Client: The target is RimM, a ribosome maturation factor from Desulfovibrionaceae, possibly just one domain of it. Its site combines a hydrophobic surface, an exposed strand edge and acidic loops.

The target sequence is: MEASRFIEIGLLTRPHGLKGEVCVDYYADSPFLLEGTVYLKAGRAAPRPVKVQSMRMHKGRPLVIFEGVNDRTAAELLRGHVMLVPEDTLPELDEDEVYLFELEGISVVIDESGEHLGVIERIDTDAYQEIWVIRTPQGKEVLFPAAAPFVLDIDLDSRTARIAPPPGLLDIYLSD

The starting minibinder, 77 residues long, is: MSKELQEKIDEIARLIFKGEFDEALELAETIKDDLPEMYEKLLKYLEYMKEFKKEMLANGGRKKDKYGNLFVFRWNQ

This is the structural model for those sequences.
């Protein structure tokens, strides 16, 4: 028995047409996750598996027909459901890639000194680059611009990230 | 250092990471007389990140993996 975490990938909205298509507010960048079994969740109910019968893009949004949802009335019943996939069904990534959700809780080590800076508390993706919000052992919040020259390595087995911060960054946050 | 000045420093840093460099500079000027050494550090960081943003955008910005999933981070570039 596994306590699989589900990853929210979209929200089912209005039906489209009369043949059971559901318009999806889809959070991922490509429709790869819409080619098999997904999970639908209404309110506090447990997620339930449903099979995607077909998908097409319409005005930048996926229109999905789920198996057994064959008309507009049935599709309307799905409005408001959250669409999810189990974490362990996600495609395996390349060696120098991780999913953003895997970063929460990772220990951050400064490569030059070997010092533990803190733990990634959350990821902010609103700007032109990802920002790691790192909580130090002293309780300070360090905003780290997570981009290739500043992130040297991420090891999910040890749950450690090694960084080389931009010049001046640590001086701003770490008074001494 | 007063709590007010620390809050300004934190906000300046937030503006820098968001790429709001004009606003960050404007706010940094308000602490220059009180904290001249911190001001210089913030300016150095601001100038570095301004050039970094320029280069990053010239190279196409953040890239997504071929899988197109829930935001993929790639550090080996």
């Amino acid at each position: 028995m596994e306590a699989s975490r589900f990853i929210e990938i979209g929200l089912l909205t209005r039906p489209h047409g009369l043949k059971g298509e559901v318009c999806v507010d889809y959070y991922a960048d490509s429709p790869f996750l819409l080619e098999g079994t997904v999970y639908l969740k209404a309110g506090r109910a447990a997620p339930r598996p449903v099979k995607v019968q077909s998908m097409r893009m319409h005005k930048g949004r996926p229109l999905v027909i789920f198996e057994g949802v064959n008309d507009r009335t049935a599709a309307e019943l799905l409005r408001g459901h959250v669409m999810l996939v189990p974490e362990d069904t996600l495609p395996e990534l390349d060696e120098d890639e991780v999913y953003l959700f895997e970063l929460e809780g990772i220990s951050v080590v400064i490569d030059e000194s070997g010092e533990h800076l803190g733990v990634i508390e959350r990821i902010d993706t609103d700007a032109y680059q990802e920002i790691w919000v790192i909580r130090t052992p002293q309780g300070k919040e360090v905003l780290f611009p997570a981009a290739a020259p500043f992130v040297l390595d991420i090891d999910l087995d040890s749950r450690t990230a090694r960084i080389a911060p931009p010049p001046g960054l640590l001086d701003i946050y770490l008074s001494d | 250092m007063s709590k007010e000045l620390q809050e300004k420093i934190d906000e300046i840093a937030r503006l820098i990471f968001k790429g709001e460099f004009d606003e960050a500079l404007e706010l940094a000027e308000t602490i220059k007389d009180d904290l001249p050494e911190m001001y210089e550090k913030l300016l150095k960081y601001l100038e570095y990140m301004k050039e970094f943003k320029k280069e990053m955008l010239a190279n196409g910005g953040r890239k997504k993996d071929k899988y197109g999933n829930l935001f993929v981070f790639r550090w080996n570039q």

How do they fit together?

Consultant: The structures and outcomes here are all computed, and none has been confirmed by experiment. The binder's first helix meets target Ile131 and Leu143, while its third lies across Phe150, Pro166 and Ile172. Near its C terminus, a short strand and the flanking residues form backbone hydrogen bonds with target Asp96, Val98 and Leu100. Each variant is made from the incumbent, the best design so far, and judged against it.

Client: Rate F73Y: does it help, hurt or make no difference?

Consultant: It is predicted to be neutral, so the starting design stays. Binder Phe73, on the strand, rests against target Trp132, Val151 and Ile154. Tyrosine keeps these neighbours and adds a hydrogen bond to the backbone of Ala146, but leaves Glu130 and Ala147. Binder Trp75 also loses its backbone bond to target Asp96, so gains and losses may cancel.

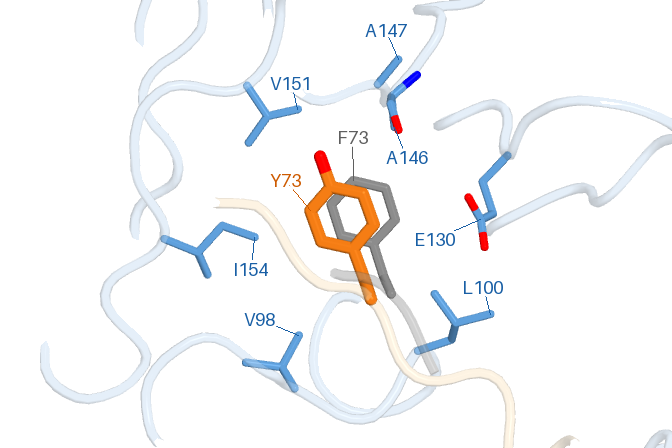
F73Y, with the old side chain gray, the new one orange and target residues, including Ala146, Val151 and Ile154, blue. Here and below, any dashes link polar atoms that lie close in one sampled model; the text counts only contacts that most of the models share.

Client: Would A13R be expected to raise or lower binding?

Consultant: Raise it, most likely, and this variant becomes the incumbent. In the binder's first helix, Ala13 hardly reaches target Ile172 and Tyr173. Arginine lies against both and hydrogen-bonds to the Ile172 backbone. Its long stem and hydrogen-donating tip probably suit this spot, though several nearby contacts also shift.

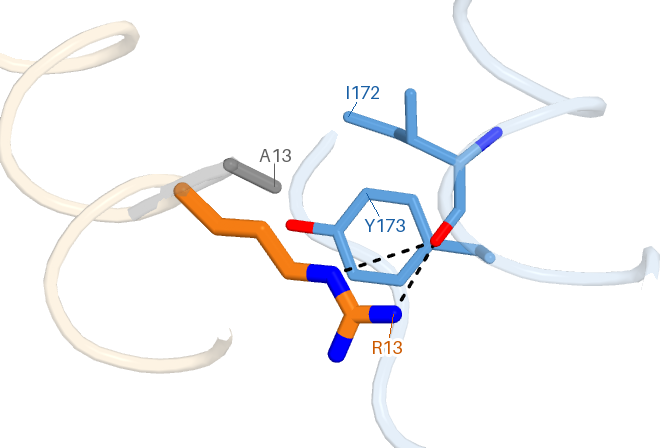
A13R beside target Ile172 and Tyr173.

Client: Does N69V+F73K reduce affinity?

Consultant: No, predicted affinity seems steady, and the incumbent stays. Binder Val69 gives a previously unengaged loop position a contact with target Glu97. Lys73, however, loses both the phenylalanine's hydrophobic contacts and its backbone bond to target Val98. The contacts don't explain why so much loss costs so little.

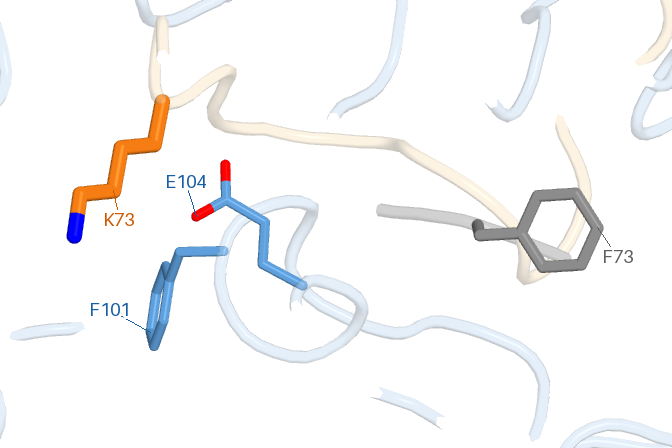
F73K, with the old binder superimposed on the new pose, near target Phe101 and Glu104.

Client: Could you say whether R13K+F52V is favourable?

Consultant: It is predicted to be unfavourable and is dropped. Binder Lys13 keeps the charge and still touches target Tyr173, but loses the packing and hydrogen bond with Ile172. In the third helix, the smaller Val52 retains target Phe150 while giving up Ala147 and Pro149. Either mutation, or both, could be responsible.

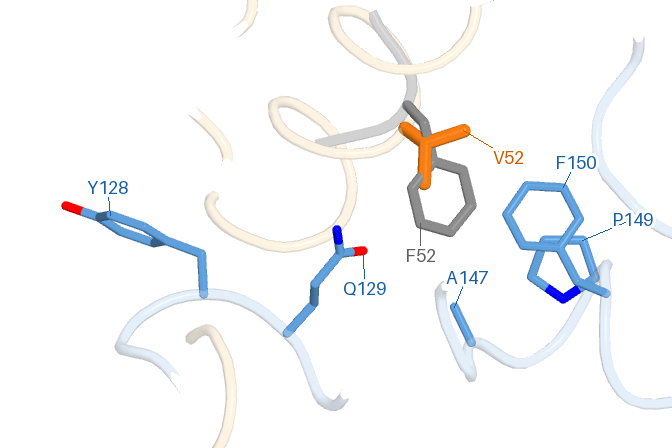
F52V with target Ala147, Pro149 and Phe150.

Client: With Arg13 in place, how does F73Y stack up against the incumbent?

Consultant: Roughly level in predicted binding, so it isn't kept. Tyrosine again bonds to the backbone of target Ala146, this time giving up Leu103 and Glu130. The site seems to accommodate a hydroxyl without rewarding it.

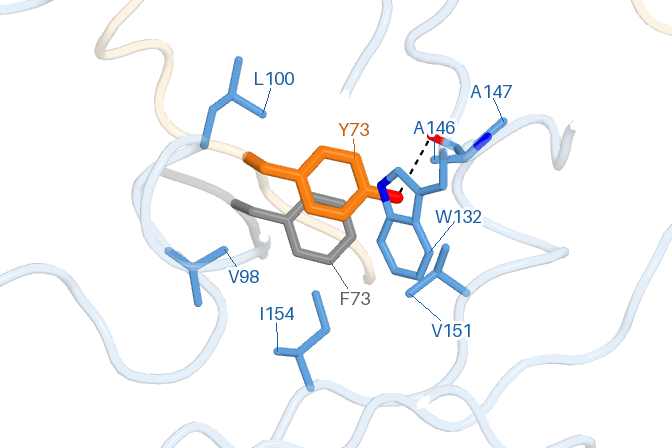
F73Y among target Val98, Trp132, Ala146 and Ile154.

Client: How would you rate K18Y?

Consultant: Neutral in the prediction, so Lys18 stays. This first-helix lysine only grazes target Ala127 and Tyr128. Tyrosine hydrogen-bonds to Asp124 and settles against Ala127 and Ile131, but binder Phe17 loses its own contact with Ile131. One ring may simply be taking over from another.

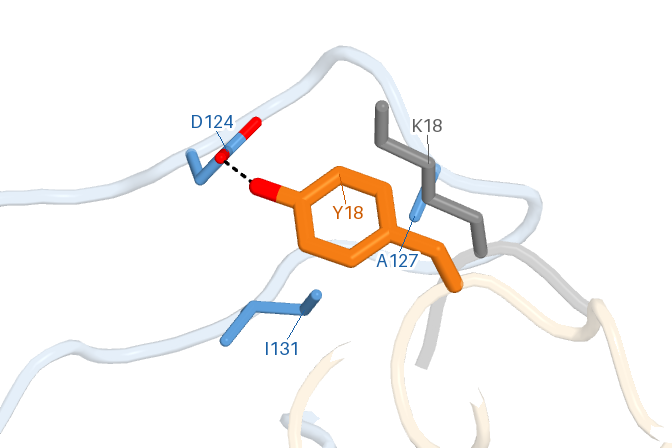
K18Y with target Asp124, Ala127 and Ile131.

Client: Relative to the incumbent, should M56Y raise or lower binding?

Consultant: It is expected to raise it, and Tyr56 is carried forward with Arg13. Binder Met56, in the third helix, touches only target Tyr128, whereas tyrosine also reaches Gln129. A broad, rigid ring plausibly covers this target loop better than a flexible methionine.

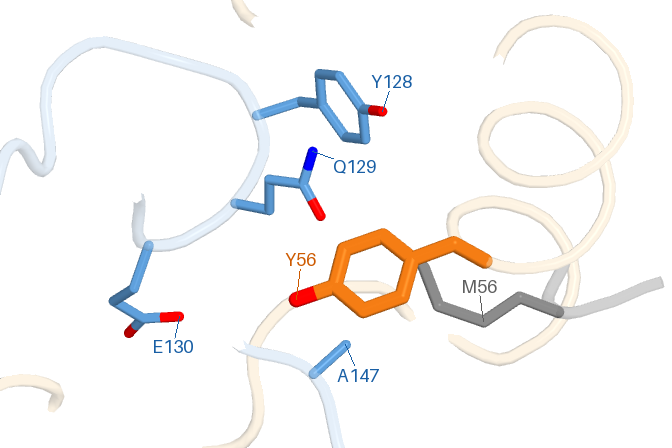
M56Y beside target Tyr128, Gln129, Glu130 and Ala147.

Client: Does Y56M+N69L reduce affinity?

Consultant: Yes, modelled affinity decreases, and the pair is discarded. Restoring methionine forfeits the contact with target Gln129. Binder Asn69 only brushes target Ala28, and leucine there finds no lasting partner. The reversal at 56 is the likelier cause, given the previous variant, though Leu69 may contribute.

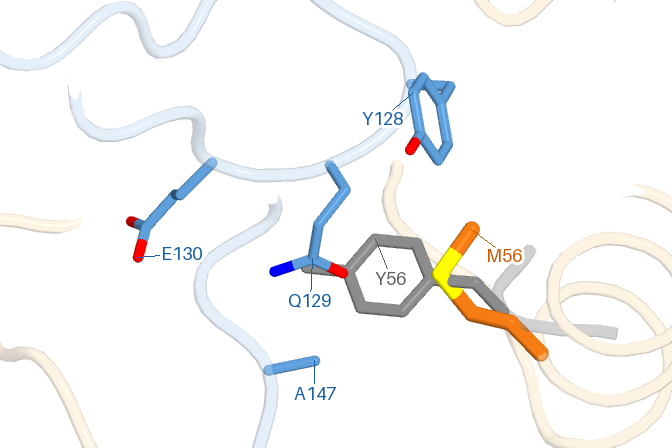
Y56M beside target Tyr128, Gln129, Glu130 and Ala147.

Client: Is R13W+K64H a favourable change?

Consultant: No, it is predicted to be strongly unfavourable, so the incumbent stands. Binder Trp13 touches target Leu169, Ile172 and Tyr173 but lacks arginine's hydrogen bond to the backbone. In the binder's loop, His64 replaces lysine's salt bridge to target Asp29 with a hydrogen bond. Extra bulk apparently can't make up for these polar interactions, though the two effects can't be separated.

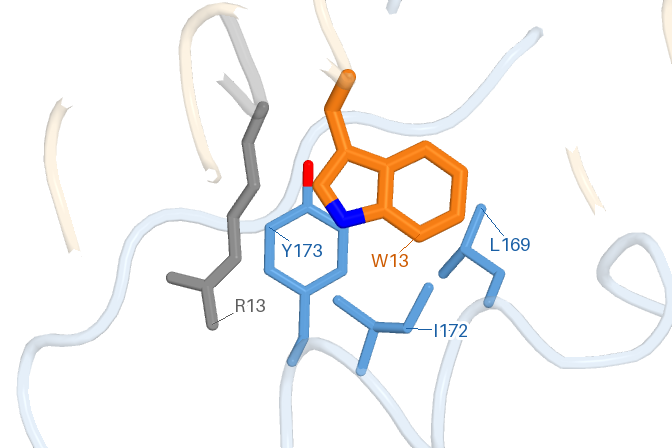
R13W against target Leu169, Ile172 and Tyr173.

Client: Now that Tyr56 is present, how does F73Y compare?

Consultant: Computed binding is about level again, and Phe73 remains. Tyrosine makes the same bond to target Ala146 and adds packing with Val98 and Leu103, while binder Asn76 loses packing with target Asp96. Added contacts need not mean a better design.

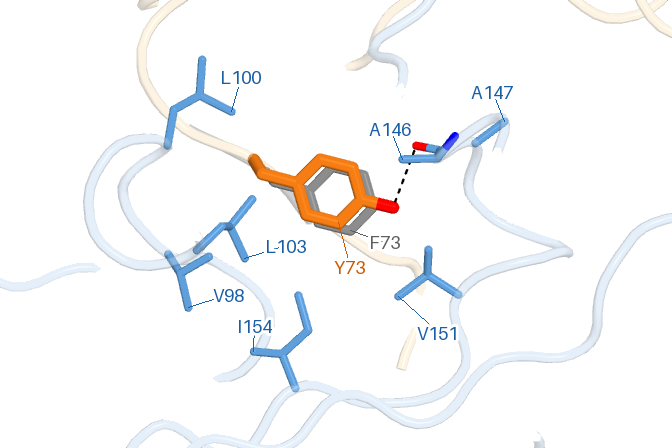
F73Y among target Val98, Leu103, Ala146 and Val151.

Client: Does K18E+Q77S help, hurt or do neither?

Consultant: Neither, by the prediction, and it isn't adopted. Binder residue 18 stays at the fringe of target Tyr128 despite the reversed charge. At the C terminus, serine loses glutamine's faint touch on target Ala148. Both positions are peripheral here, which may explain the tolerance.

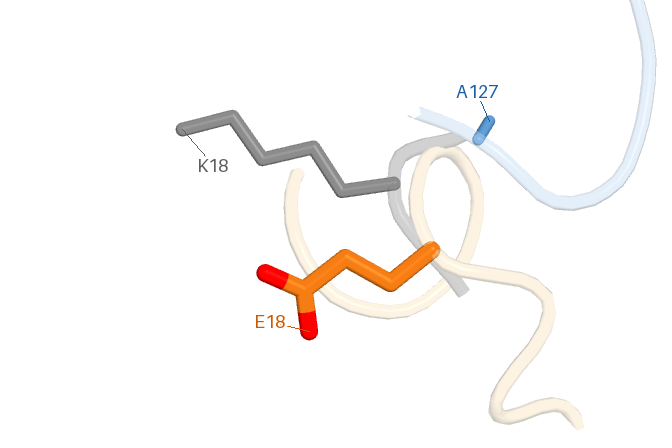
K18E near target Ala127.

Client: Would you expect Y48W+L70F to raise or lower binding?

Consultant: Lower it sharply, the prediction says, so both are dropped. Binder Trp48, in the third helix, meets target Phe150, Pro166 and Pro167, just as tyrosine does. In the loop, Leu70 skims target Leu100 and Glu130, whereas Phe70 reaches Ile9. Binder Met49 loses target Pro166. The larger rings may disturb the fit, but the contacts don't account for so large a fall.

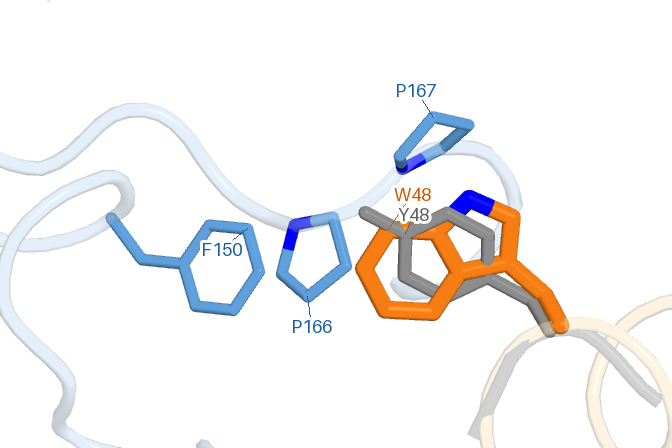
Y48W against target Phe150, Pro166 and Pro167.

Client: Does N76E reduce affinity?

Consultant: No, computed affinity holds steady, and the incumbent is unchanged. Binder Asn76, in the tail, touches and hydrogen-bonds to target Asp96. Glutamate scarcely meets that residue, as might be expected of like charges, so the bond appears dispensable.

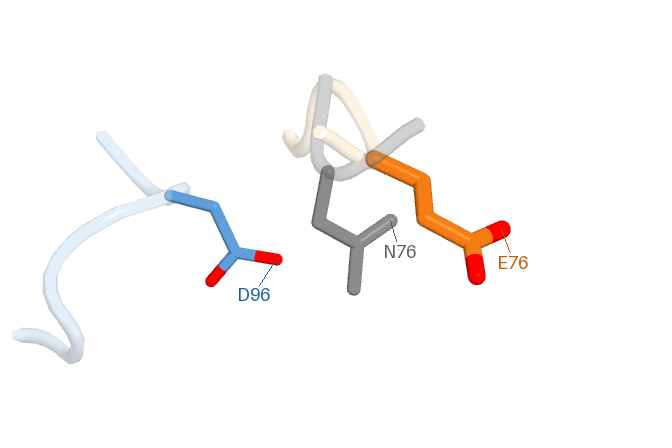
N76E near target Asp96.

Client: Would F17V+L70P count as favourable?

Consultant: Yes, it is predicted to be favourable and becomes the incumbent. In the first helix, Val17 keeps target Ile131, Leu143 and Pro145, sheds Phe144, Leu169 and Tyr173, and gains a hydrogen bond from its backbone to Gln129. Pro70 replaces the loosely engaged leucine and rests on target Tyr27 and Ala28. Binder Lys18 also gains a salt bridge to target Asp126. Valine may let the helix settle differently and proline may stiffen the loop, but neither can be credited alone.

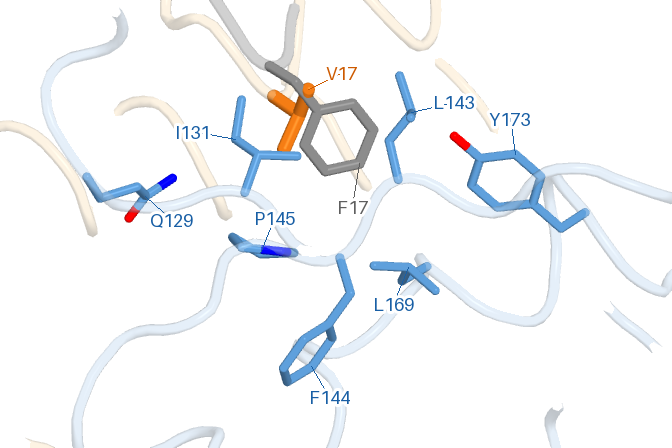
F17V with target Gln129, Ile131, Leu143 and Pro145.

Client: How does R62L+W75M stack up against the incumbent?

Consultant: Behind it in predicted binding, so it is set aside. In the binder's loop, Leu62 still touches target Glu130 but cannot form arginine's salt bridge. Binder Trp75 spreads over target Glu95 through Val98, plus Val151, Asp153 and Ile154. Methionine keeps only Ile154 and Asp96, backbone bond included. The lost charge pair and the reduced coverage are both plausible causes.

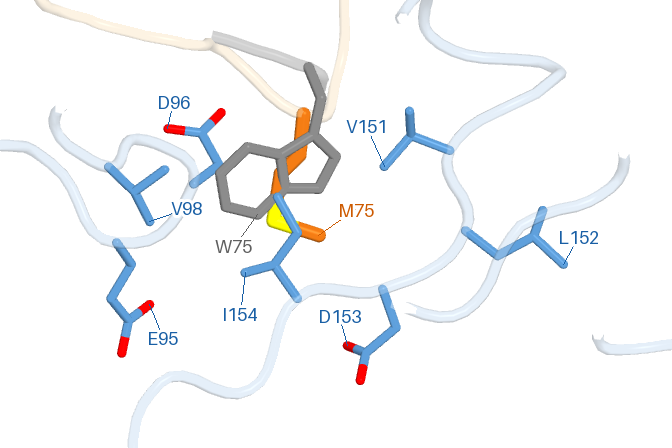
W75M among target Asp96, Val98, Val151, Asp153 and Ile154.

Client: What is your rating of K64N+G68F?

Consultant: It is predicted to hurt a great deal and isn't kept. Binder Asn64 loses the salt bridge to target Asp29 and gains no stable substitute. Phe68 only grazes Asp29, much as glycine does. The loop may need glycine's flexibility, lysine's charge or both.

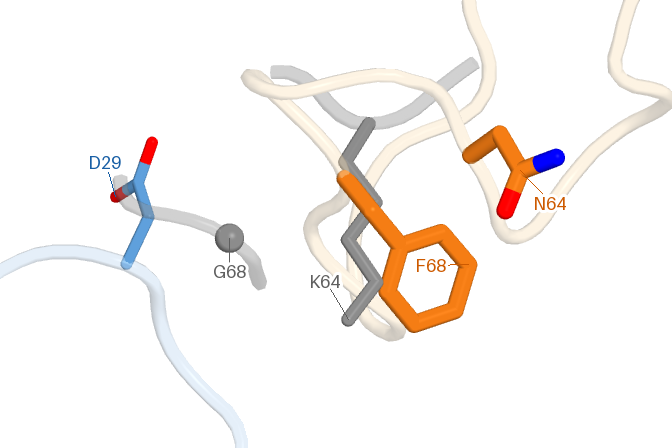
G68F and K64N near target Asp29.

Client: Which design is best overall?

Consultant: The one carrying A13R+F17V+M56Y+L70P. It is predicted to bind far better than the start, and its interface is modelled with confidence.

Its sequence is: MSKELQEKIDEIRRLIVKGEFDEALELAETIKDDLPEMYEKLLKYLEYMKEFKKEYLANGGRKKDKYGNPFVFRWNQ

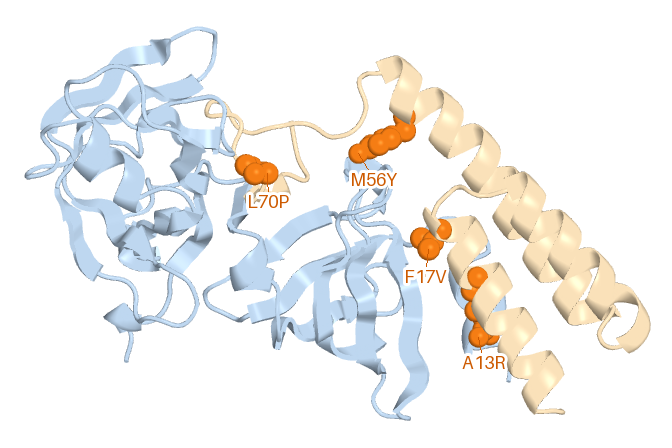
The final complex, with the target pale blue, the binder pale orange and side chains that differ from the start as orange spheres.

Client: So what does this target want from a binder?

Consultant: The predictions favour a hydrophobic helical face, with binder Tyr45, Tyr48, Met49 and Phe52 covering the surface around target Phe150 and Pro166. Binder Phe71, Phe73 and Trp75 supply backbone pairing with target Leu100, Val98 and Asp96.

The clearest side-chain preferences come from single mutations: arginine at binder 13, reaching the backbone of target Ile172, and tyrosine at 56, covering target Tyr128 and Gln129. Valine at 17 and proline at 70 are favoured as a pair. Paired mutations also suggest, less firmly, keeping broad aromatics at binder 52 and 75, and positive charges at 62 and 64 facing target Glu130 and Asp29.

Binder 73 takes phenylalanine or tyrosine equally well, and even lysine is level alongside Val69. The mutations tried at 18, 76 and 77 make little difference, though those at 18 precede its salt bridge.

The predictions argue against combinations that shrink aromatic coverage while removing a hydrogen bond or salt bridge. They argue most strongly against R13W+K64H, Y48W+L70F and K64N+G68F, each of which puts a bulky ring in place of a smaller residue, and two of which also give up the salt bridge to target Asp29.